Editing a nanobody against a Pelosinus DUF721 protein

Target, the DUF721 domain-containing protein from Pelosinus: MDMLKWEPFTPLVERIEQESPELLAGLYALKEQMLPAEFEKYINSLIRVRKANGMLLLITKKEMYRSIIESRFVPLIRSSFGVDRVQIISQP

Starting nanobody, numbered sequentially along the chain: QLQLVESGGGLVQAGGSMRLSCAASGSINIPNMGWHRQAPGKQRELVAAIFDEEIFYDDSVKGRFTISRDNTKNTVYLQMNSLKVEDTAVYYCARYGTGPGLGNYWGQGTQVTVSS

Modelled complex:
């Protein structure tokens, strides 16, 4: 019987709690306002979420996710995190 | 077609300084640029970025590295001070895509090796 190692992915909430706990309130606000499947696909898949001087930086793994987040979710992200600007980049 | 060429890497002793350059050709401007690095056996990670007038630093380099942009030369710089062995990596310049259909452009990378 092959013992599979526990899956390596960590929910974004846990990663933010470790790295940037000041962003947790915004993340929970966003989660409450998105369809669960869309939150899972586009937000929980983010590699990093960081904030500097009123700008929120999101790093996603796919170009298509960057484009979709930019077109559909930026206003909601901006309001949920209380930031002036949201910047998304892809890092495959 | 946009091309990015990094330069300035090499061998430097811990505590030393080095300046990397990234020259962009084939574009009118470079509003969204950054530096990423990849150490042996690790995933590529963001080091510093400029998004229009906003500058971002990874916590590991904040206070030691400075990103800057010279729009007249279409060039982005990374000034690296107080270098540590942990900064050893291949450093890549990026021009980030925005809007539908534009992906990132990456340079070929420049090796930075910090010896103790």

All structures and binding effects here were computed rather than measured, so experiments might show otherwise.

1. What F51Y/N104Q did, basically, was reduce predicted binding relative to the starting design, which remained the current lead. In the binder's CDR2, Phe51 had rested against target Met55, Leu57, Gln87 and Ile89. Tyrosine kept those contacts but lost the backbone hydrogen bond to target Arg85, while Gln104 in CDR3 preserved the bonds to target Ser90. The added hydroxyl may have suited this largely nonpolar patch poorly, though neither edit was tested alone.

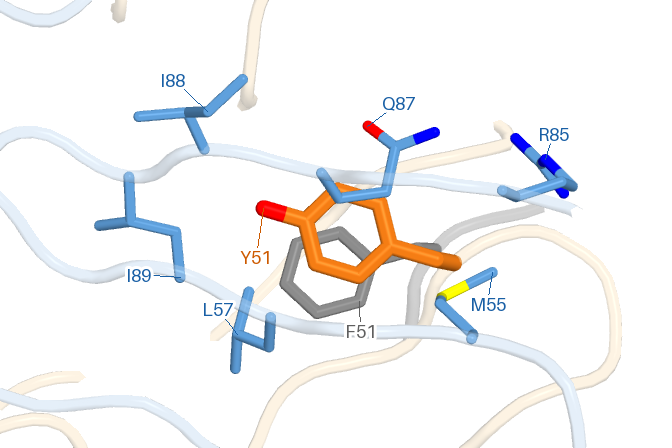
F51Y, with the old side chain in gray, the new one in orange, and target residues including Met55, Leu57, Gln87 and Ile89 in blue. Here and below, any dashes link polar atoms that lie close in one sampled model; the discussion ignores those that don't recur across predictions.

2. The G99K/N104Y variant was predicted to associate with the target less readily than the current lead. The backbone of Gly99 in CDR3 had hydrogen-bonded to Arg66 and Glu70 on a target helix, whereas lysine only grazed Glu70. Tyr104 leaned on target Arg66 and Ile89 but bonded only to the backbone of Ser90, and binder His36 and Arg44 lost their bonds to target Gln91. The larger side chains may have displaced these polar contacts.

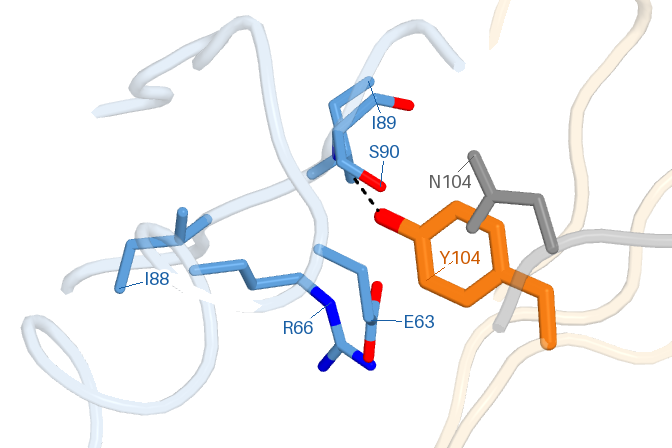
N104Y near target Glu63, Arg66, Ile89 and Ser90.

3. For the binder carrying F51Y/E54D, modelled association was strongly disfavored relative to the current lead. Tyr51 again lacked the backbone bond to target Arg85. Nearby in CDR2, the shorter Asp54 stayed against target Met55 and gained a salt bridge to Arg85. The contacts did not explain so large a decline, but an extra salt bridge was evidently no guarantee of improvement.

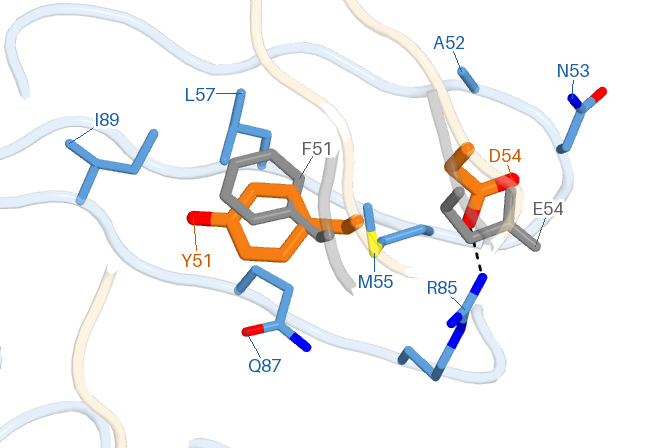
F51Y/E54D with target Met55, Leu57, Arg85 and their neighbors.

4. Once the binder acquired L102I/G103N, the complex was expected to be about as stable as before, and the current lead was retained. In CDR3, Ile102 bonded to target Arg66 through its backbone just as leucine had, and Asn103, like glycine, only skimmed target Glu63. Neither new side chain found a substantial contact, which may be why so little changed.

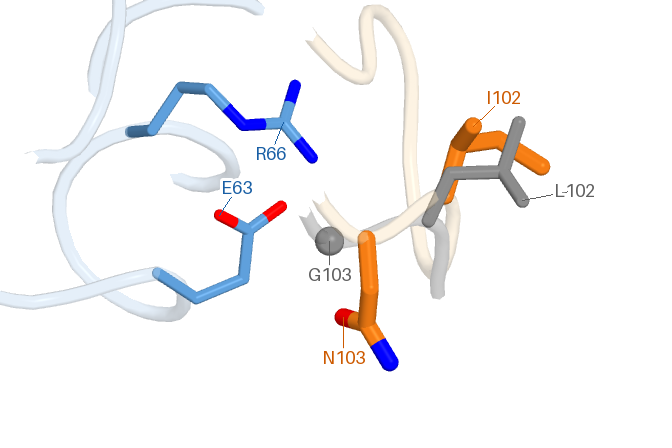
L102I/G103N beside target Glu63 and Arg66.

5. The prediction was that D52G/Y96L weakened binding, and the edits were dropped. Removing the carboxylate of Asp52 in CDR2 abolished its salt bridge to target Arg85. In CDR3, Leu96 still met target Ile89, as tyrosine had, but the binder lost links elsewhere, including those from His36 to target Gln91 and from Gly99 to target Glu70. The missing charge, the missing ring or both could have been responsible.

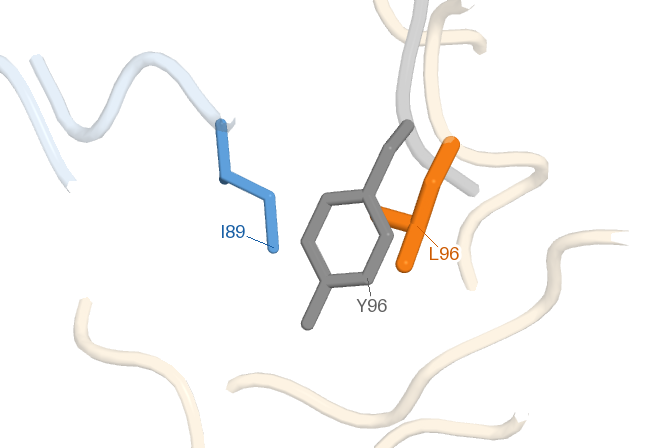
Y96L next to target Ile89.

6. Following N29S/E54T, the binder was predicted to hold the target more strongly, and this variant became the current lead. Position 29 in CDR1 had no lasting target contact before or after. Thr54 touched target Ala52 as well as Met55, and binder Phe56 gained contact with target Lys51, Ala52 and Met55. A compact, uncharged threonine may have let CDR2 settle against these strands, outweighing the lost links from Phe51 to target Arg85 and from Asp58 to target Arg50, although its effect was not isolated.

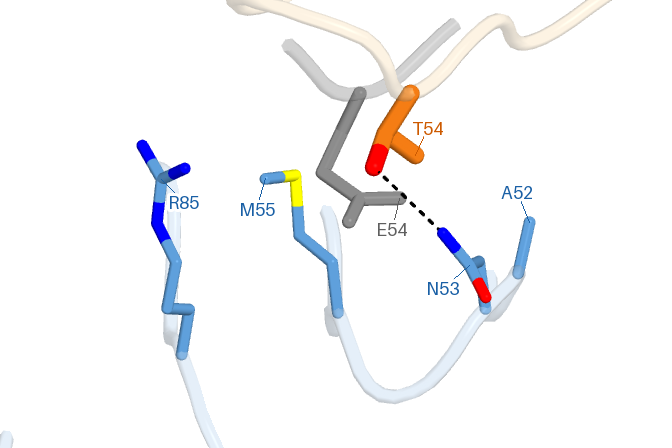
E54T among target Ala52, Asn53, Met55 and Arg85.

7. In essence, N32S/L102G boosted predicted binding, and both edits joined N29S/E54T in the current lead. Asn32 in CDR1 had only brushed target Gln87, and serine made no persistent contact. Gly102 kept the backbone bond to target Arg66, so the leucine side chain was unnecessary for it. Glycine may have eased the loop's geometry, but the contacts did not account for the gain.

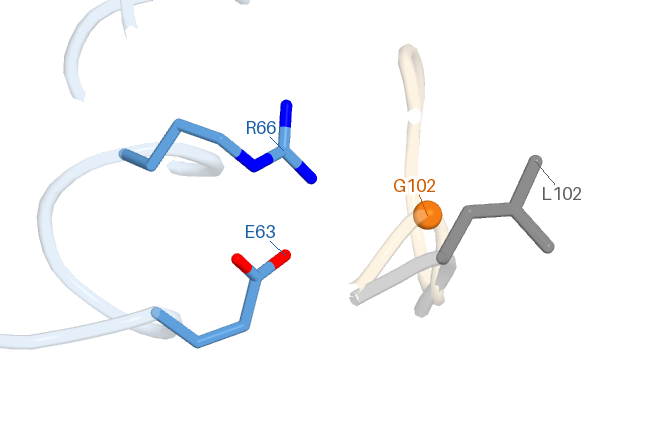
L102G with target Glu63 and Arg66.

8. The F51P/Y96N variant was computed to associate far less readily than the current lead. Pro51 still reached target Met55 and Gln87 but no longer Leu57 or Ile89. Asn96 remained against Ile89, offering a small polar amide to a hydrophobic side chain. Binder His36 also parted from target Gln91. Removing both aromatic rings probably left the target's nonpolar strand surface poorly covered.

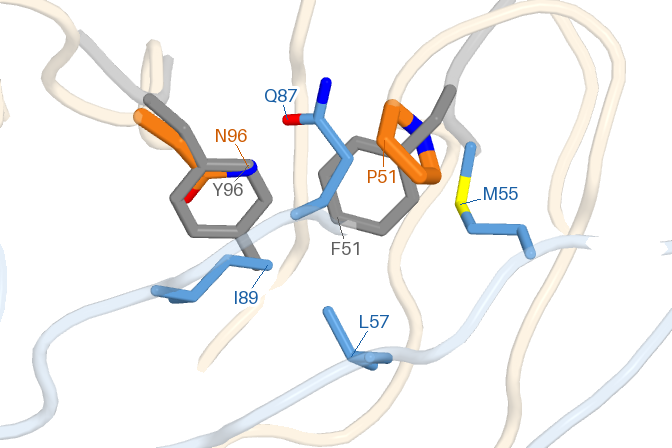
F51P/Y96N facing target Met55, Leu57, Gln87 and Ile89.

9. With Y96N/G97Y, predicted association was heavily disfavored relative to the current lead. The contacts of CDR3 were rearranged: Asn96 hydrogen-bonded to the backbone of target Ser90, while Tyr97 took over the contact with target Ile89. Meanwhile, binder His36 lost target Gln91, and Gly99 lost its bond to target Arg66. A tyrosine one position along was apparently no substitute for Tyr96.

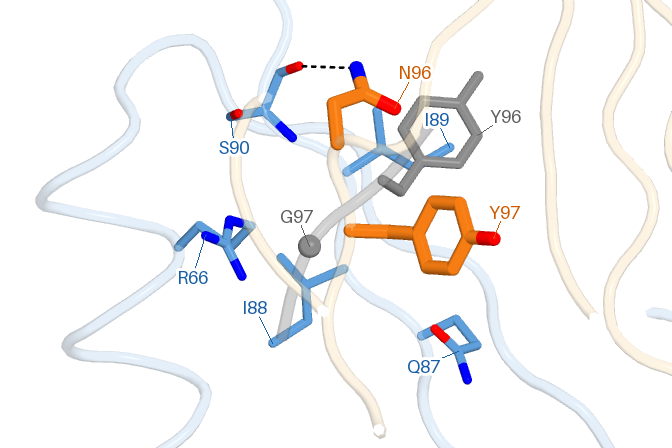
Y96N/G97Y near target Arg66, Ile88, Ile89 and Ser90.

10. When the binder took on Y96G/N104T, the modelled complex was much less stable than that of the current lead. Gly96 had no side chain to lay against target Ile89, and Thr104 still bonded to target Ser90 but no longer to its backbone. The salt bridge from binder Asp59 to target Arg50 also disappeared. Given the earlier variants at position 96, loss of the tyrosine seemed the likelier cause.

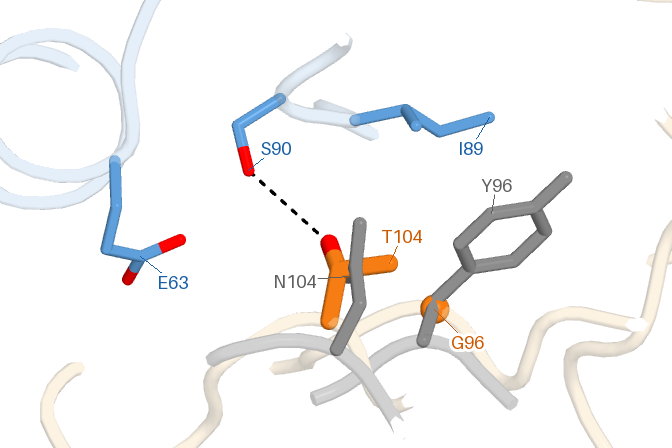
Y96G/N104T alongside target Glu63, Ile89 and Ser90.

11. The expectation was that F51V/N104T left binding about unchanged, so the current lead stayed. Val51 fell short of target Leu57 and Ile89, while Thr104 this time preserved the bonding to target Ser90. New backbone bonds, from binder Gly97 to target Gln87 and from Pro100 to target Arg66 and Ser67, may have offset the smaller hydrophobic contact. Tolerance of N104T here pointed further toward Y96G as the previous variant's problem.

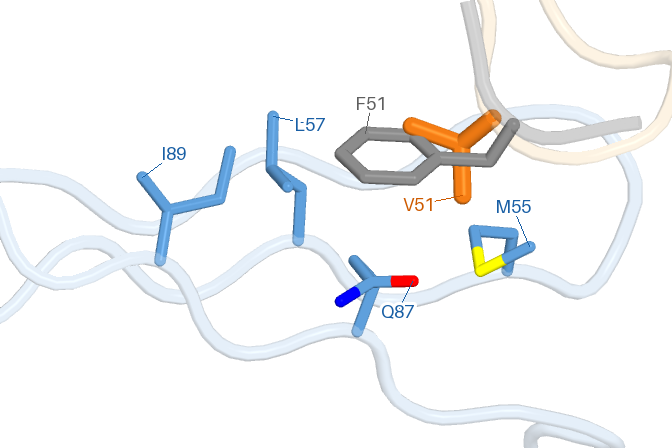
F51V with target Met55, Leu57, Gln87 and Ile89.

12. After Y57R/G99H, the binder was predicted to bind more weakly than the current lead. Arg57 in CDR2 kept tyrosine's backbone bond to target Arg50 but brought a positive charge near that arginine, whose salt bridge with binder Asp59 was lost. His99 made only glancing contact with target Arg66 and Glu70, where glycine had formed backbone bonds. Charge repulsion and a less adaptable loop were both plausible causes.

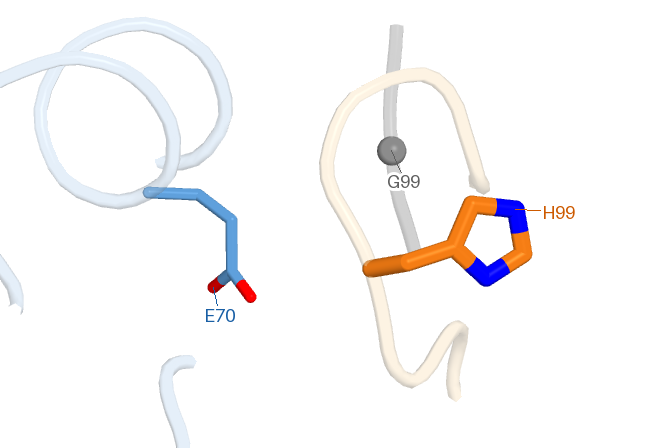
G99H beside target Glu70.

13. What G103S/N104S did, on balance, was leave predicted binding about where it was, and the edits were not kept. Ser103 had no sustained target contact, and Ser104 gave up the bonds to target Ser90, merely brushing Glu63. Binder Pro100 gained a backbone bond to target Ser67 and contact with Glu70 and Ser71. Either these compensated, or the Ser90 bonds had contributed little.

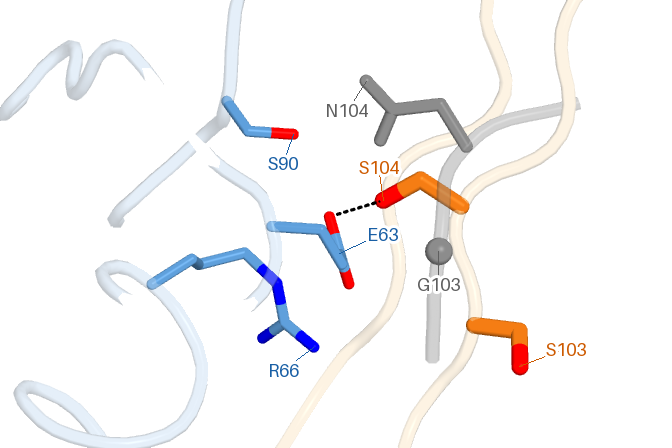
G103S/N104S near target Glu63, Arg66 and Ser90.

14. The S32Y/F51V variant was modelled as associating far less readily than the current lead. Val51 again lost target Leu57 and Ile89, and the bulky Tyr32 scarcely reached target Arg85 and Gln87. Unlike in variant 11, no new backbone bonds appeared. Valine may have been tolerable only with such compensation, or Tyr32 may have carried a cost of its own.

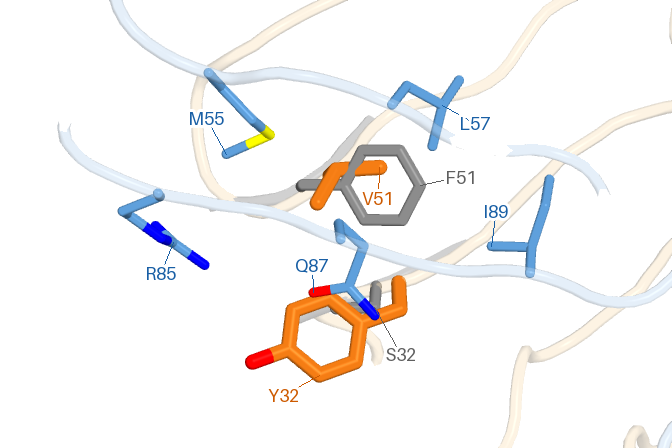
S32Y/F51V with target Met55, Leu57, Arg85, Gln87 and Ile89.

15. For the binder bearing S32Y/D52G, computed association was disfavored relative to the current lead. Tyr32 now lay against target Gln87, and binder Phe51 regained its backbone bond to target Arg85. However, Gly52 could not form the salt bridge to Arg85, and binder Tyr57 lost its bond to target Arg50. Together with variant 5, this suggested that the charge of Asp52 was useful.

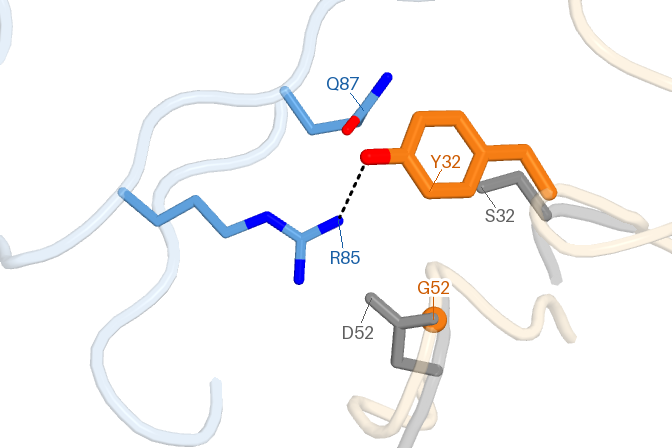
S32Y/D52G next to target Arg85 and Gln87.

16. With F56I/G102W in place, the complex was expected to be less stable than that of the current lead. Ile56 in CDR2 retained target Ala52, Met55 and Leu57 but lost Arg50 and Lys51, which the broader phenyl ring had reached. Binder Lys62 also came close to the like-charged target Arg50. Trp102 kept the backbone bond to target Arg66 and gained no contact for its bulk. Either edit could have contributed.

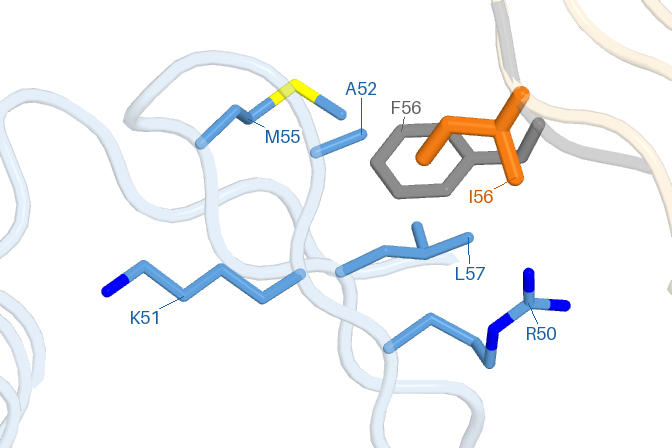
F56I among target Arg50, Lys51, Ala52, Met55 and Leu57.

17. The prediction for Y96F/G99K was greatly weakened binding, so the current lead stood. Phe96 still touched target Ile89, and Lys99 kept the backbone bond to target Arg66 but lost the one to Glu70, forming no salt bridge in its place. Bonds from binder Leu46 to target Gln91 and from Asn104 to the side chain of target Ser90 also vanished. Tyrosine's hydroxyl or glycine's flexibility may have mattered, but the contacts did not clearly explain the size of the decline.

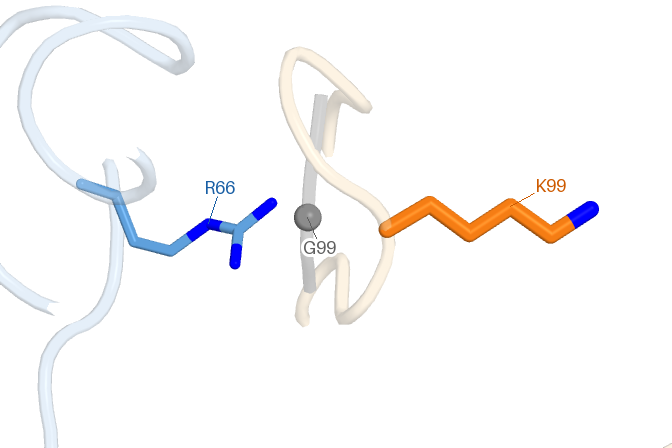
G99K near target Arg66, with the old binder overlaid on the new pose.

The best design overall was variant 7, carrying N29S/N32S/E54T/L102G. It was predicted to bind far better than the starting nanobody, and its interface was modelled with confidence.

Final sequence: QLQLVESGGGLVQAGGSMRLSCAASGSISIPSMGWHRQAPGKQRELVAAIFDETIFYDDSVKGRFTISRDNTKNTVYLQMNSLKVEDTAVYYCARYGTGPGGGNYWGQGTQVTVSS

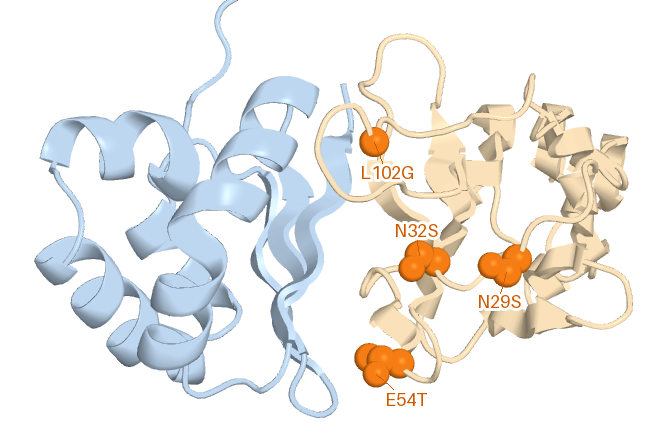
The whole final complex, with the target in pale blue, the binder in pale orange and the side chains that differ from the start as orange spheres.

On the target's strands, the predictions favored aromatic cover: binder Phe51 over target Met55, Leu57, Gln87 and Ile89, Phe56 across target Arg50 to Ala52, Met55 and Leu57, and Tyr96 against target Ile89. Every variant that replaced Tyr96 fared worse, and replacing Phe51 was tolerated only in F51V/N104T. Around this patch, the preferred design set acidic side chains against arginines, with Asp52 meeting target Arg85, Asp58 meeting target Arg48, and Asp59 meeting target Arg48 and Arg50. Its framework residues His36, Arg44 and Leu46 held target Gln91.

Elsewhere, the predictions favored small residues: a neutral threonine at binder position 54, and glycines at 99 and 102, whose backbones met the target helix. Position 104 accepted small polar alternatives in some combinations. Changes to avoid, by these predictions, were removing the aromatic rings or the charge of Asp52, placing tyrosine at 32 or 51, and putting large side chains at 99. Because the edits always came in pairs, each of these preferences remained an inference, firmest where different pairings agreed.